User: The binder covers a surface of a MaoC-like domain-containing protein made of alanine-rich helices and the exposed edge of a β-strand.

The target is: MTTTSPISVGTQLPAVARQPDATQLFIYSAAAWNAHRIHIHREQARAEGHRDLVVQGSLQGAWLADLAASWAGEHGRVRRVHFRNTGTAYVDEELTVSGEVTAVRMLPDGCTEAELALQVAGPDGVTAKGGATVVLPAGEQQ

The starting 79-residue minibinder is: SIHIIVDMSKFKTEKDIIAFAEKNGFNPEYVKKLLEEAKSENPNALEPLIFNVAMELGEKYGDDDDEEITIDFIYPDDQ

Backbone model:
């Protein structure tokens, strides 16, 4: 007996915890040549009203894409990711990356296209919101 | 809003991803460090690095921090 269930609206993606430390934030800034001191200089972040180092928005966007790609699996494809930051994420705090299927349709070639709502949330609430479009081969389950 | 288009057919090896990052102004020494950290968590980390570079390109060319960034991934062999 084989059971392959179709994807449905409301399906929750497995949530992923992220807890970046100052070294990870520094390496990301150095790679991207991101000069904003709030990511790497704690006293400057606090002088600007943040309780600690601020996690880069682009890093959070990449985590949303990672969740979508992981969910789509080896044979799926991520066609689009979009996001914006809606709050501040901080170093050493646990951040939850989560998502939900919001639309499903069959493409002309028999593949399944799914739209995902995605977010990052920390202790103070949602810090990034976005979505993704993924394409799954016909009959493949997640 | 900011739109970035990434041609996924250009990324066959880690070297291609590093070259993409370097062409777009990233520091290749630290891009390699990002790859090493990603691989320690997931040996199949090539796609996540592409995402990291694409997202940072969106932020580099955006006008402010709350602007929406959209990345479109193109797969030319998609039929």
């Amino acid at each position: 007996m084989t059971t392959t269930s179709p994807i449905s609206v409301g399906t929750q993606l497995p949530a992923v915890a992220r807890q970046p430390d100052a070294t990870q934030l520094f390496i990301y800034s150095a790679a991207a040549w991101n000069a904003h001191r709030i990511h790497i200089h704690r006293e400057q972040a606090r002088a600007e009203g943040h309780r600690d180092l601020v996690v880069q928005g682009s890093l959070q966007g990449a985590w949303l894409a990672d969740l979508a790609a992981s969910w789509a699996g080896e044979h799926g494809r991520v066609r689009r990711v979009h996001f914006r930051n809606t709050g501040t994420a901080y170093v050493d705090e646990e951040l939850t990356v989560s998502g939900e299927v919001t639309a499903v349709r069959m493409l002309p070639d028999g593949c399944t296209e799914a739209e995902l709502a995605l977010q990052v949330a920390g202790p103070d609430g949602v810090t990034a919101k976005g979505g993704a479009t993924v394409v799954l081969p016909a009959g493949e389950q997640q | 809003s900011i739109h970035i288009i990434v041609d996924m057919s250009k990324f066959k090896t880690e070297k291609d991803i590093i070259a993409f990052a370097e062409k777009n102004g990233f520091n290749p020494e630290y891009v390699k460090k990002l790859l090493e950290e990603a691989k320690s968590e997931n040996p199949n980390a090539l796609e996540p690095l592409i995402f990291n570079v694409a997202m940072e390109l969106g932020e580099k060319y955006g006008d402010d921090d709350d602007e929406e960034i959209t990345i479109d991934f193109i797969y030319p062999d998609d039929q």

How do they meet?

Advisor: The binder's second and third helices lie on the target's helices, and its second strand pairs with that edge. All structures and effects on binding here are computed predictions, presumably reasonable but not measured.

User: What do the binder substitutions D63K and T70I do together?

Advisor: This variant is a better predicted binder and becomes the running best. Loop position 63 has no steady target contact either way. On the strand, I70 lies against target R80 and H82 as threonine did, perhaps suiting their nonpolar portions better. Neither substitution can be credited alone.

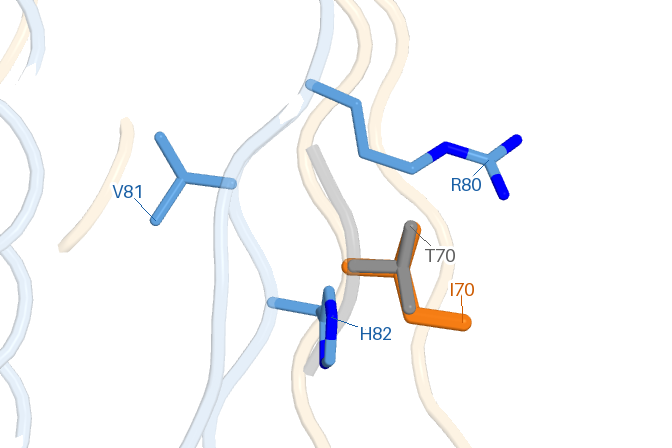
T70I beside target R80, V81 and H82, with the old side chain gray, the new one orange and target residues blue. In every panel, a dashed line is a polar contact in that particular model; the description keeps to bonds found in a majority of the models.

User: And N27D, in the loop before the second helix?

Advisor: It gives a poorer predicted binder. Asparagine makes a backbone hydrogen bond with target A31 and touches target W33, whereas aspartate only grazes A31. A charge is probably unwelcome against this nonpolar patch.

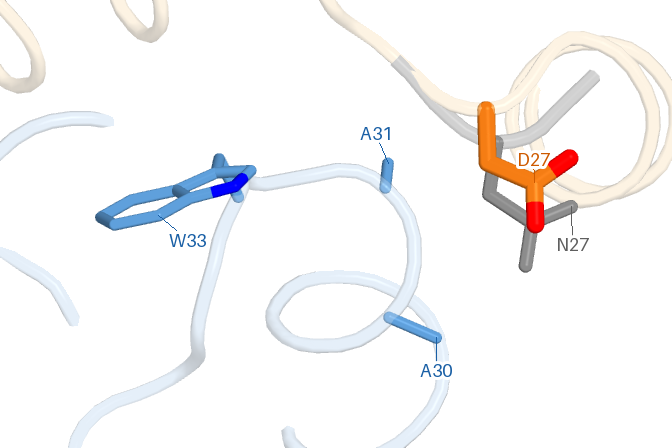
N27D beside target A30, A31 and W33.

User: What about E56Q, in the third helix?

Advisor: The variant is a better predicted binder, so Q56 is kept. Glutamate simply rests against target Y28; glutamine also hydrogen-bonds to its backbone and reaches target A32. The likely advantage is that an amide can donate a hydrogen bond, which a carboxylate cannot.

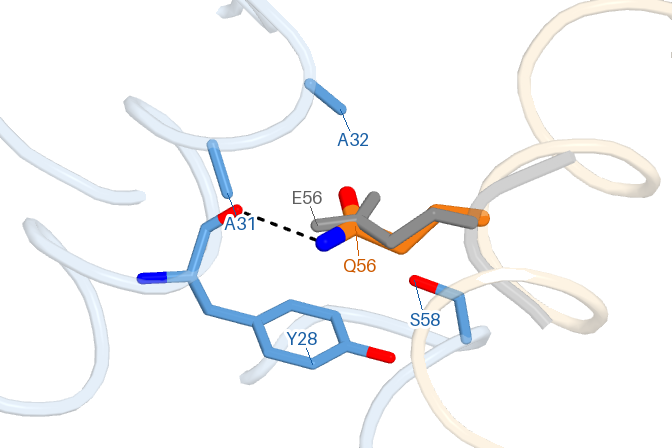
E56Q among target Y28, A31, A32 and S58.

User: How does F26L fare?

Advisor: Predicted binding is about the same, and phenylalanine stays. In this binder loop, leucine keeps contact with target A32 but loses A31. Binder Q56 gains a hydrogen bond to the A32 backbone, which may compensate.

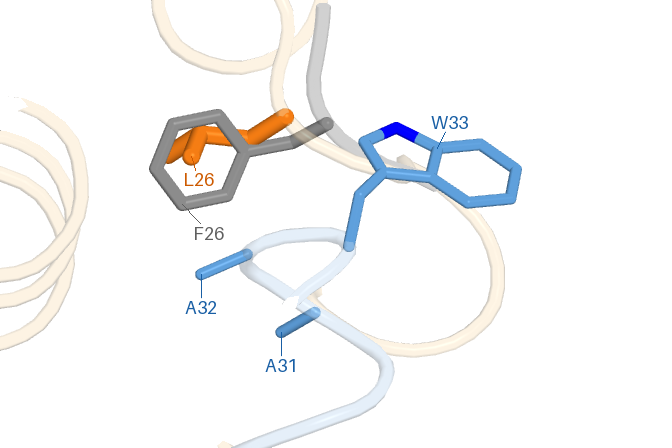
F26L near target A31, A32 and W33.

User: And E67Q, in the loop before the second strand?

Advisor: It is a comparable predicted binder and is not adopted. Both side chains merely brush target F83 and R84, so the charge seems to matter little.

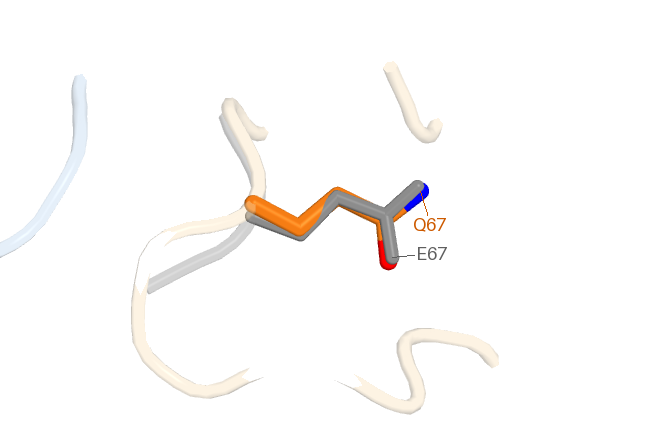
E67Q, with no target residue close enough to draw.

User: What does E41Y do in the second helix?

Advisor: Predicted binding hardly changes, so E41 stays. Its salt bridge with target R18 disappears, but so does its proximity to the like charge of target D66. Tyrosine scarcely reaches either, and the two effects may cancel.

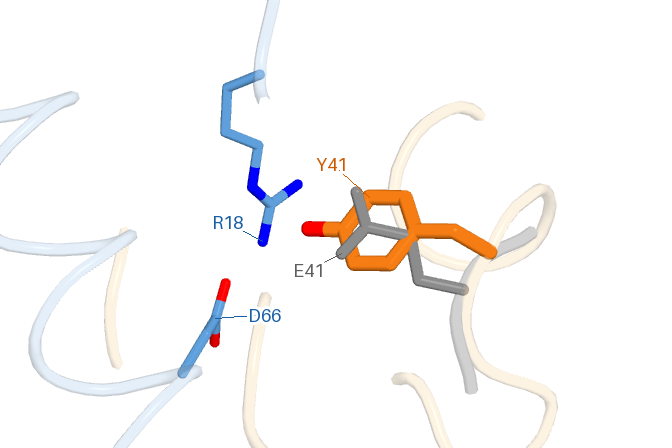
E41Y near target R18 and D66.

User: And D78R, near the binder's C-terminus?

Advisor: The variant is level with the running best and is not kept. Aspartate's salt bridge with target R79 gives way to arginine lying against the like-charged target R77, and binder D77 loses its own bridge to R77. The contacts do not explain why this is tolerated.

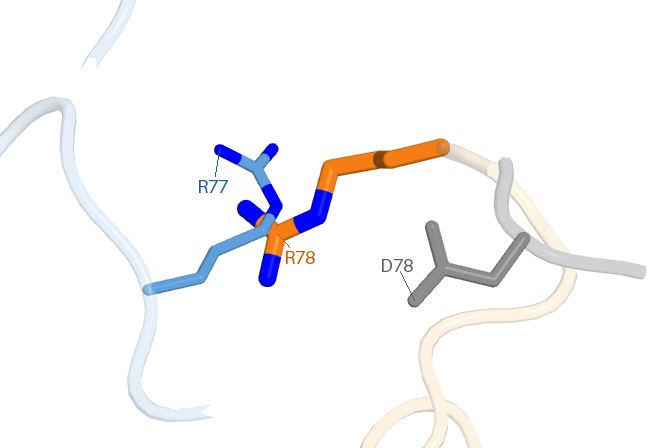
D78R beside target R77, with the old binder laid onto the new pose.

User: What about E67N?

Advisor: This is a similar predicted binder, and E67 remains. The shorter amide is just as peripheral to target F83 and R84 as glutamate.

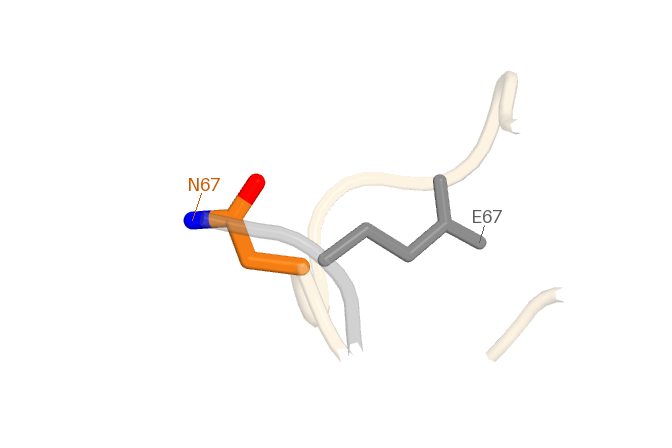
E67N, with no target residue near enough to show.

User: What happens with Y30I and E59D together?

Advisor: They make a far poorer predicted binder. In the second helix, Y30 spans target F26, I27, A30 and A31, while isoleucine reaches only the alanines. In the third, E59 hydrogen-bonds to the backbone of target G57 and S58 and to the S58 side chain; the shorter aspartate misses G57. Lost reach at either position could be responsible.

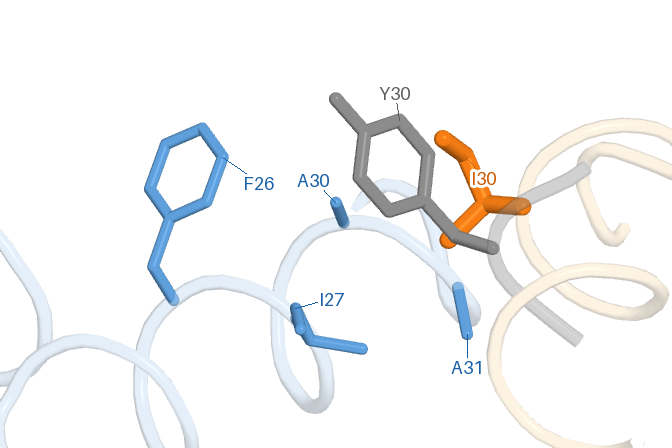
Y30I against target F26, I27, A30 and A31.

User: And M55N with E59K, both in the third helix?

Advisor: Predicted binding is roughly unchanged, and neither is kept. Methionine nestles among target S58, G61, A62, V81 and F83; asparagine keeps only S58 and F83, adding a hydrogen bond to the S58 backbone. Lysine gives up glutamate's bonds but touches target F83 and hydrogen-bonds to target N85. The new interactions may offset the losses.

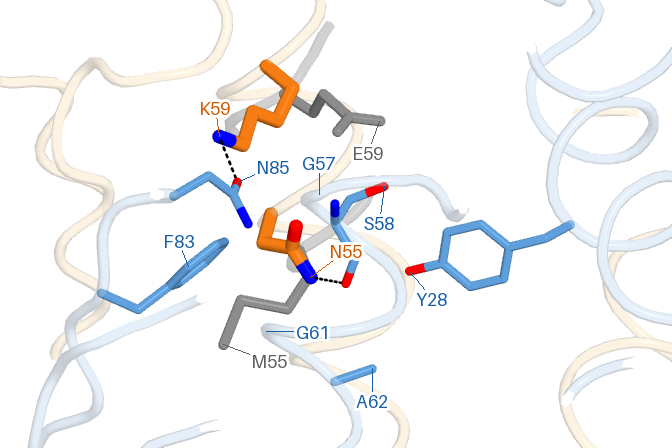
M55N and E59K among target S58, G61, A62, F83 and N85.

User: What does N52Q do in that helix?

Advisor: It yields a better predicted binder, the new running best. Asparagine hydrogen-bonds to target Y28. Glutamine loses that bond but stays against Y28 and also reaches target A62, so its extra methylene plausibly helps it span the two.

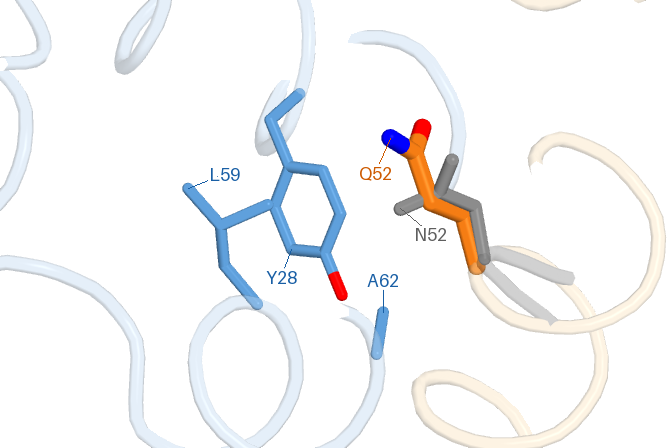
N52Q beside target Y28, L59 and A62.

User: How about Y30M?

Advisor: The result is a comparable predicted binder, and Y30 stays. Methionine loses target F26 but still covers target I27, A30 and A31, suggesting that a long nonpolar chain can stand in for the ring.

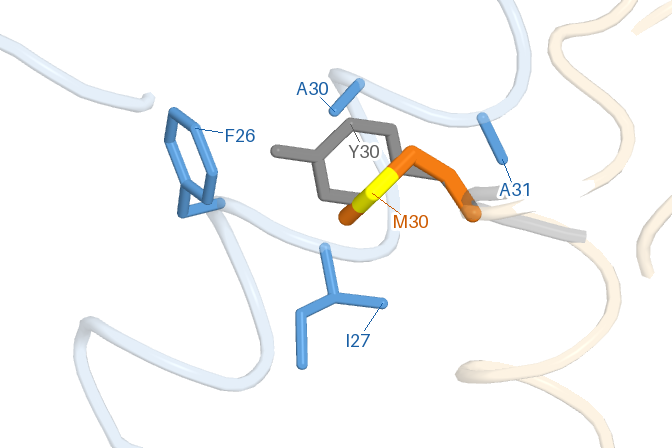
Y30M against target F26, I27, A30 and A31.

User: And the loop substitutions G25P and E68K?

Advisor: They leave predicted binding about where it is and are not adopted. Glycine's backbone hydrogen bond to target W33 goes, but binder F26 makes one instead. Lysine still touches target H82 but lacks glutamate's hydrogen bond to it and salt bridge with target R84. A new bond from binder K60 to the target A32 backbone may help balance this.

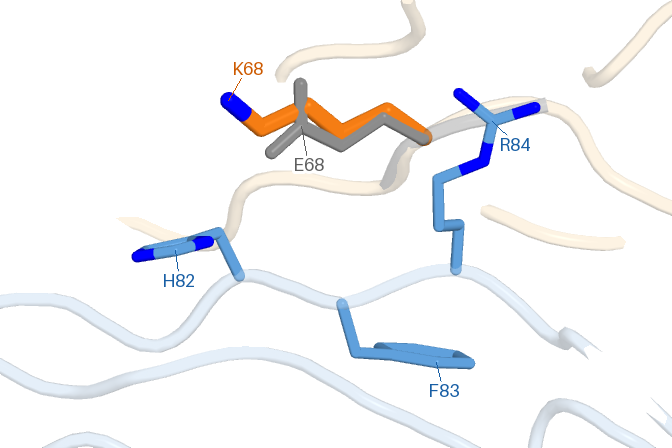
E68K beside target H82, F83 and R84.

User: What does F26L do now that the binder carries Q52?

Advisor: Here it makes a poorer predicted binder. Leucine again loses target A31, and binder Q52 also comes away from target Y28 and A62. The cost of this substitution apparently depends on what occupies position 52.

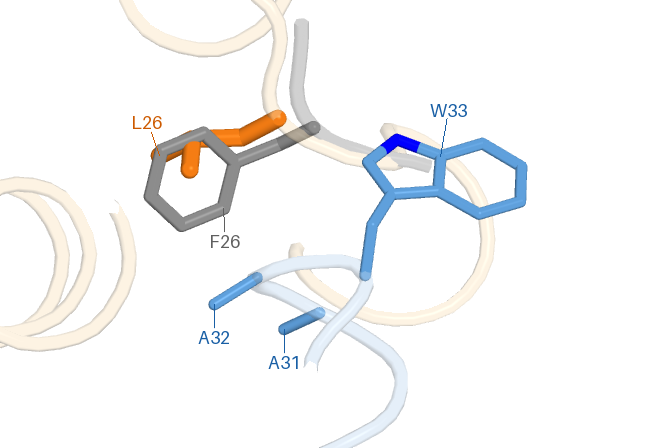
F26L beside target A31, A32 and W33.

User: What about E59Y with D65N?

Advisor: The pair gives a poorer predicted binder. Tyrosine lies over target G57, S58 and F83 and hydrogen-bonds to target N85, but forfeits glutamate's bonds to G57 and S58. Loop position 65 only skims N85 either way, making E59Y the likelier cause, though it is not isolated.

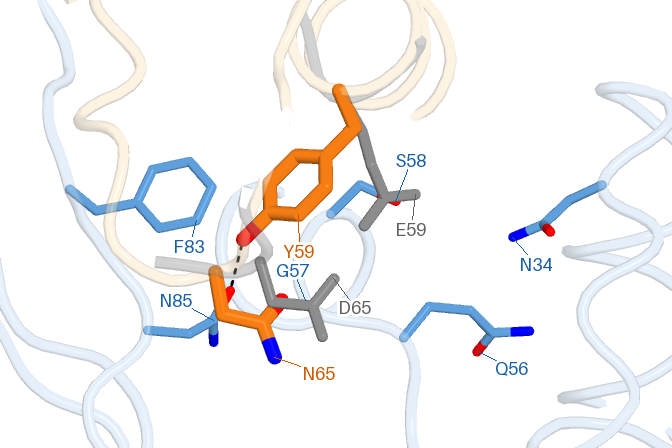
E59Y and D65N near target G57, S58, F83 and N85.

User: And Y30A with Q52I?

Advisor: This variant is a poorer predicted binder than the running best. Alanine cannot reach target F26 or I27, and isoleucine keeps target Y28 but loses A62. Both reduce coverage of the target's helices, and their effects cannot be separated.

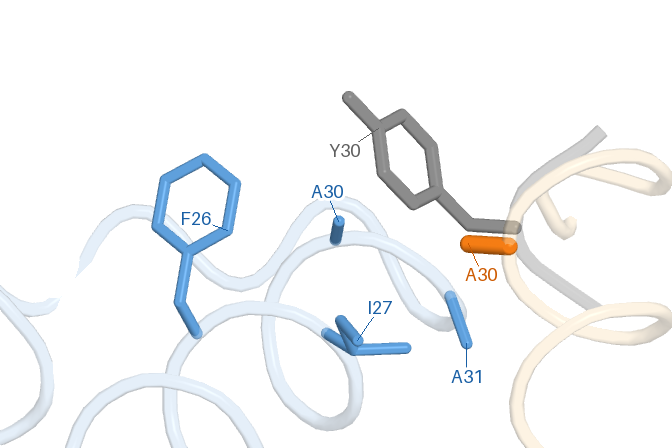
Y30A opposite target F26, I27, A30 and A31.

User: What does E59G do alone?

Advisor: It produces a poorer predicted binder. Glycine hardly meets target S58, and glutamate's hydrogen bonds vanish. Glycine may also loosen the binder's helix.

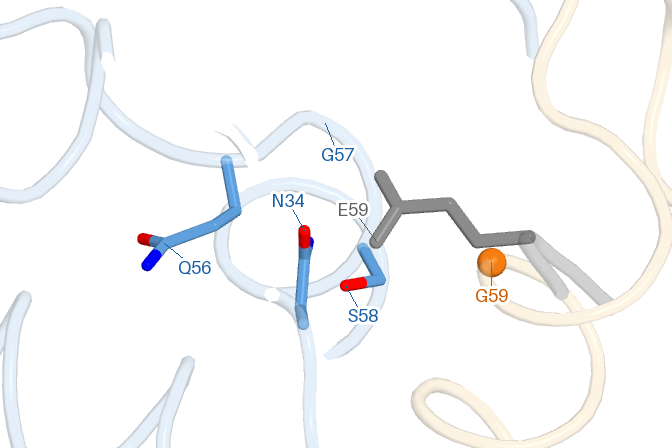
E59G near target N34, Q56, G57 and S58.

User: How do L34E and I71T fare?

Advisor: Together they make a far poorer predicted binder. In the second helix, leucine sits against target I27, Y28 and A31, whereas glutamate only grazes A31. On the strand, threonine loses isoleucine's backbone pairing with target V81. A charge facing nonpolar surface, weakened pairing, or both could explain the drop.

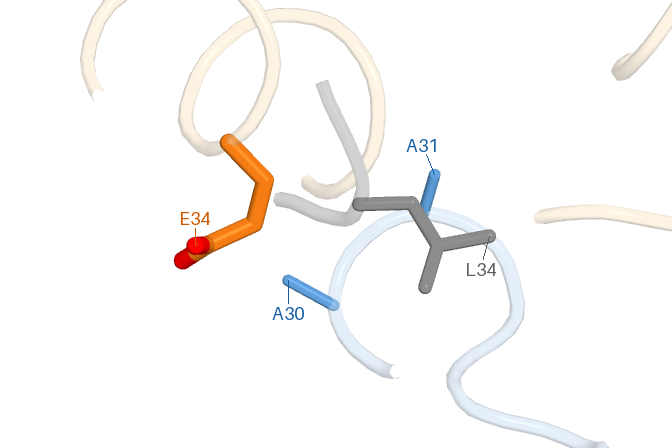
L34E near target A30 and A31, with the old binder laid onto the new pose.

User: And F11L?

Advisor: Predicted binding is essentially unchanged, and F11 stays. Neither residue in this binder loop makes steady contact with the target.

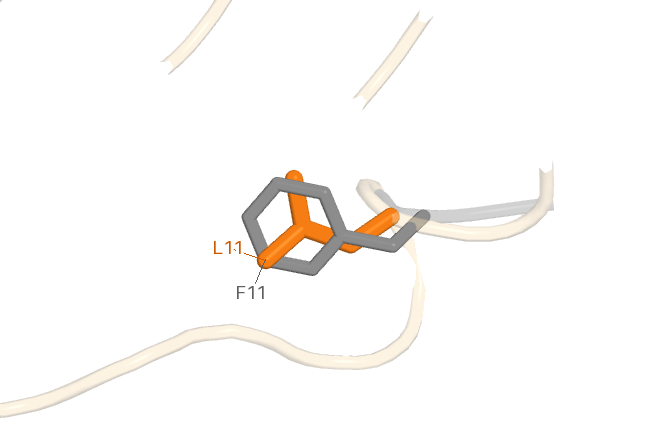
F11L, with no target residue close enough to draw.

User: Which design is best overall?

Advisor: The one carrying N52Q, E56Q, D63K and T70I. It is a far better predicted binder than the start, with a confidently modelled interface.

Its sequence is: SIHIIVDMSKFKTEKDIIAFAEKNGFNPEYVKKLLEEAKSENPNALEPLIFQVAMQLGEKYGKDDDEEIIIDFIYPDDQ

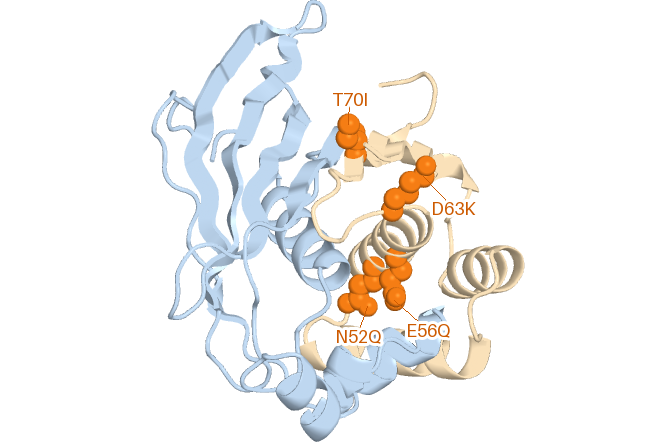
The whole final complex, with the target pale blue, the binder pale orange and side chains that differ from the start as orange spheres.

User: What does this target want from a binder?

Advisor: The predictions favor sizeable, largely nonpolar side chains over target I27, Y28, A30, A31 and A32. On the binder, that means phenylalanine at 26, tyrosine or methionine at 30 and probably leucine at 34, alongside neutral N27.

In the binder's third helix, they favor glutamine at 52 and 56, each supported by a single substitution, and glutamate at 59 to reach target G57 and S58. Lysine at 59 is tolerated together with M55N, so that arrangement is not the only option.

Along the strand edge, binder I69, I71 and F73 pair with the backbone of target F83, V81 and R79, although the evidence on side chains at binder 70 and 71 comes only from paired substitutions. Binder positions 11, 41, 67 and 78 tolerate the changes tried.

The predictions argue against aspartate at 27, glycine at 59 and leucine at 26 alongside Q52. Less directly, they disfavor short side chains at 30, aspartate or tyrosine at 59, and polar replacements at 34 and 71.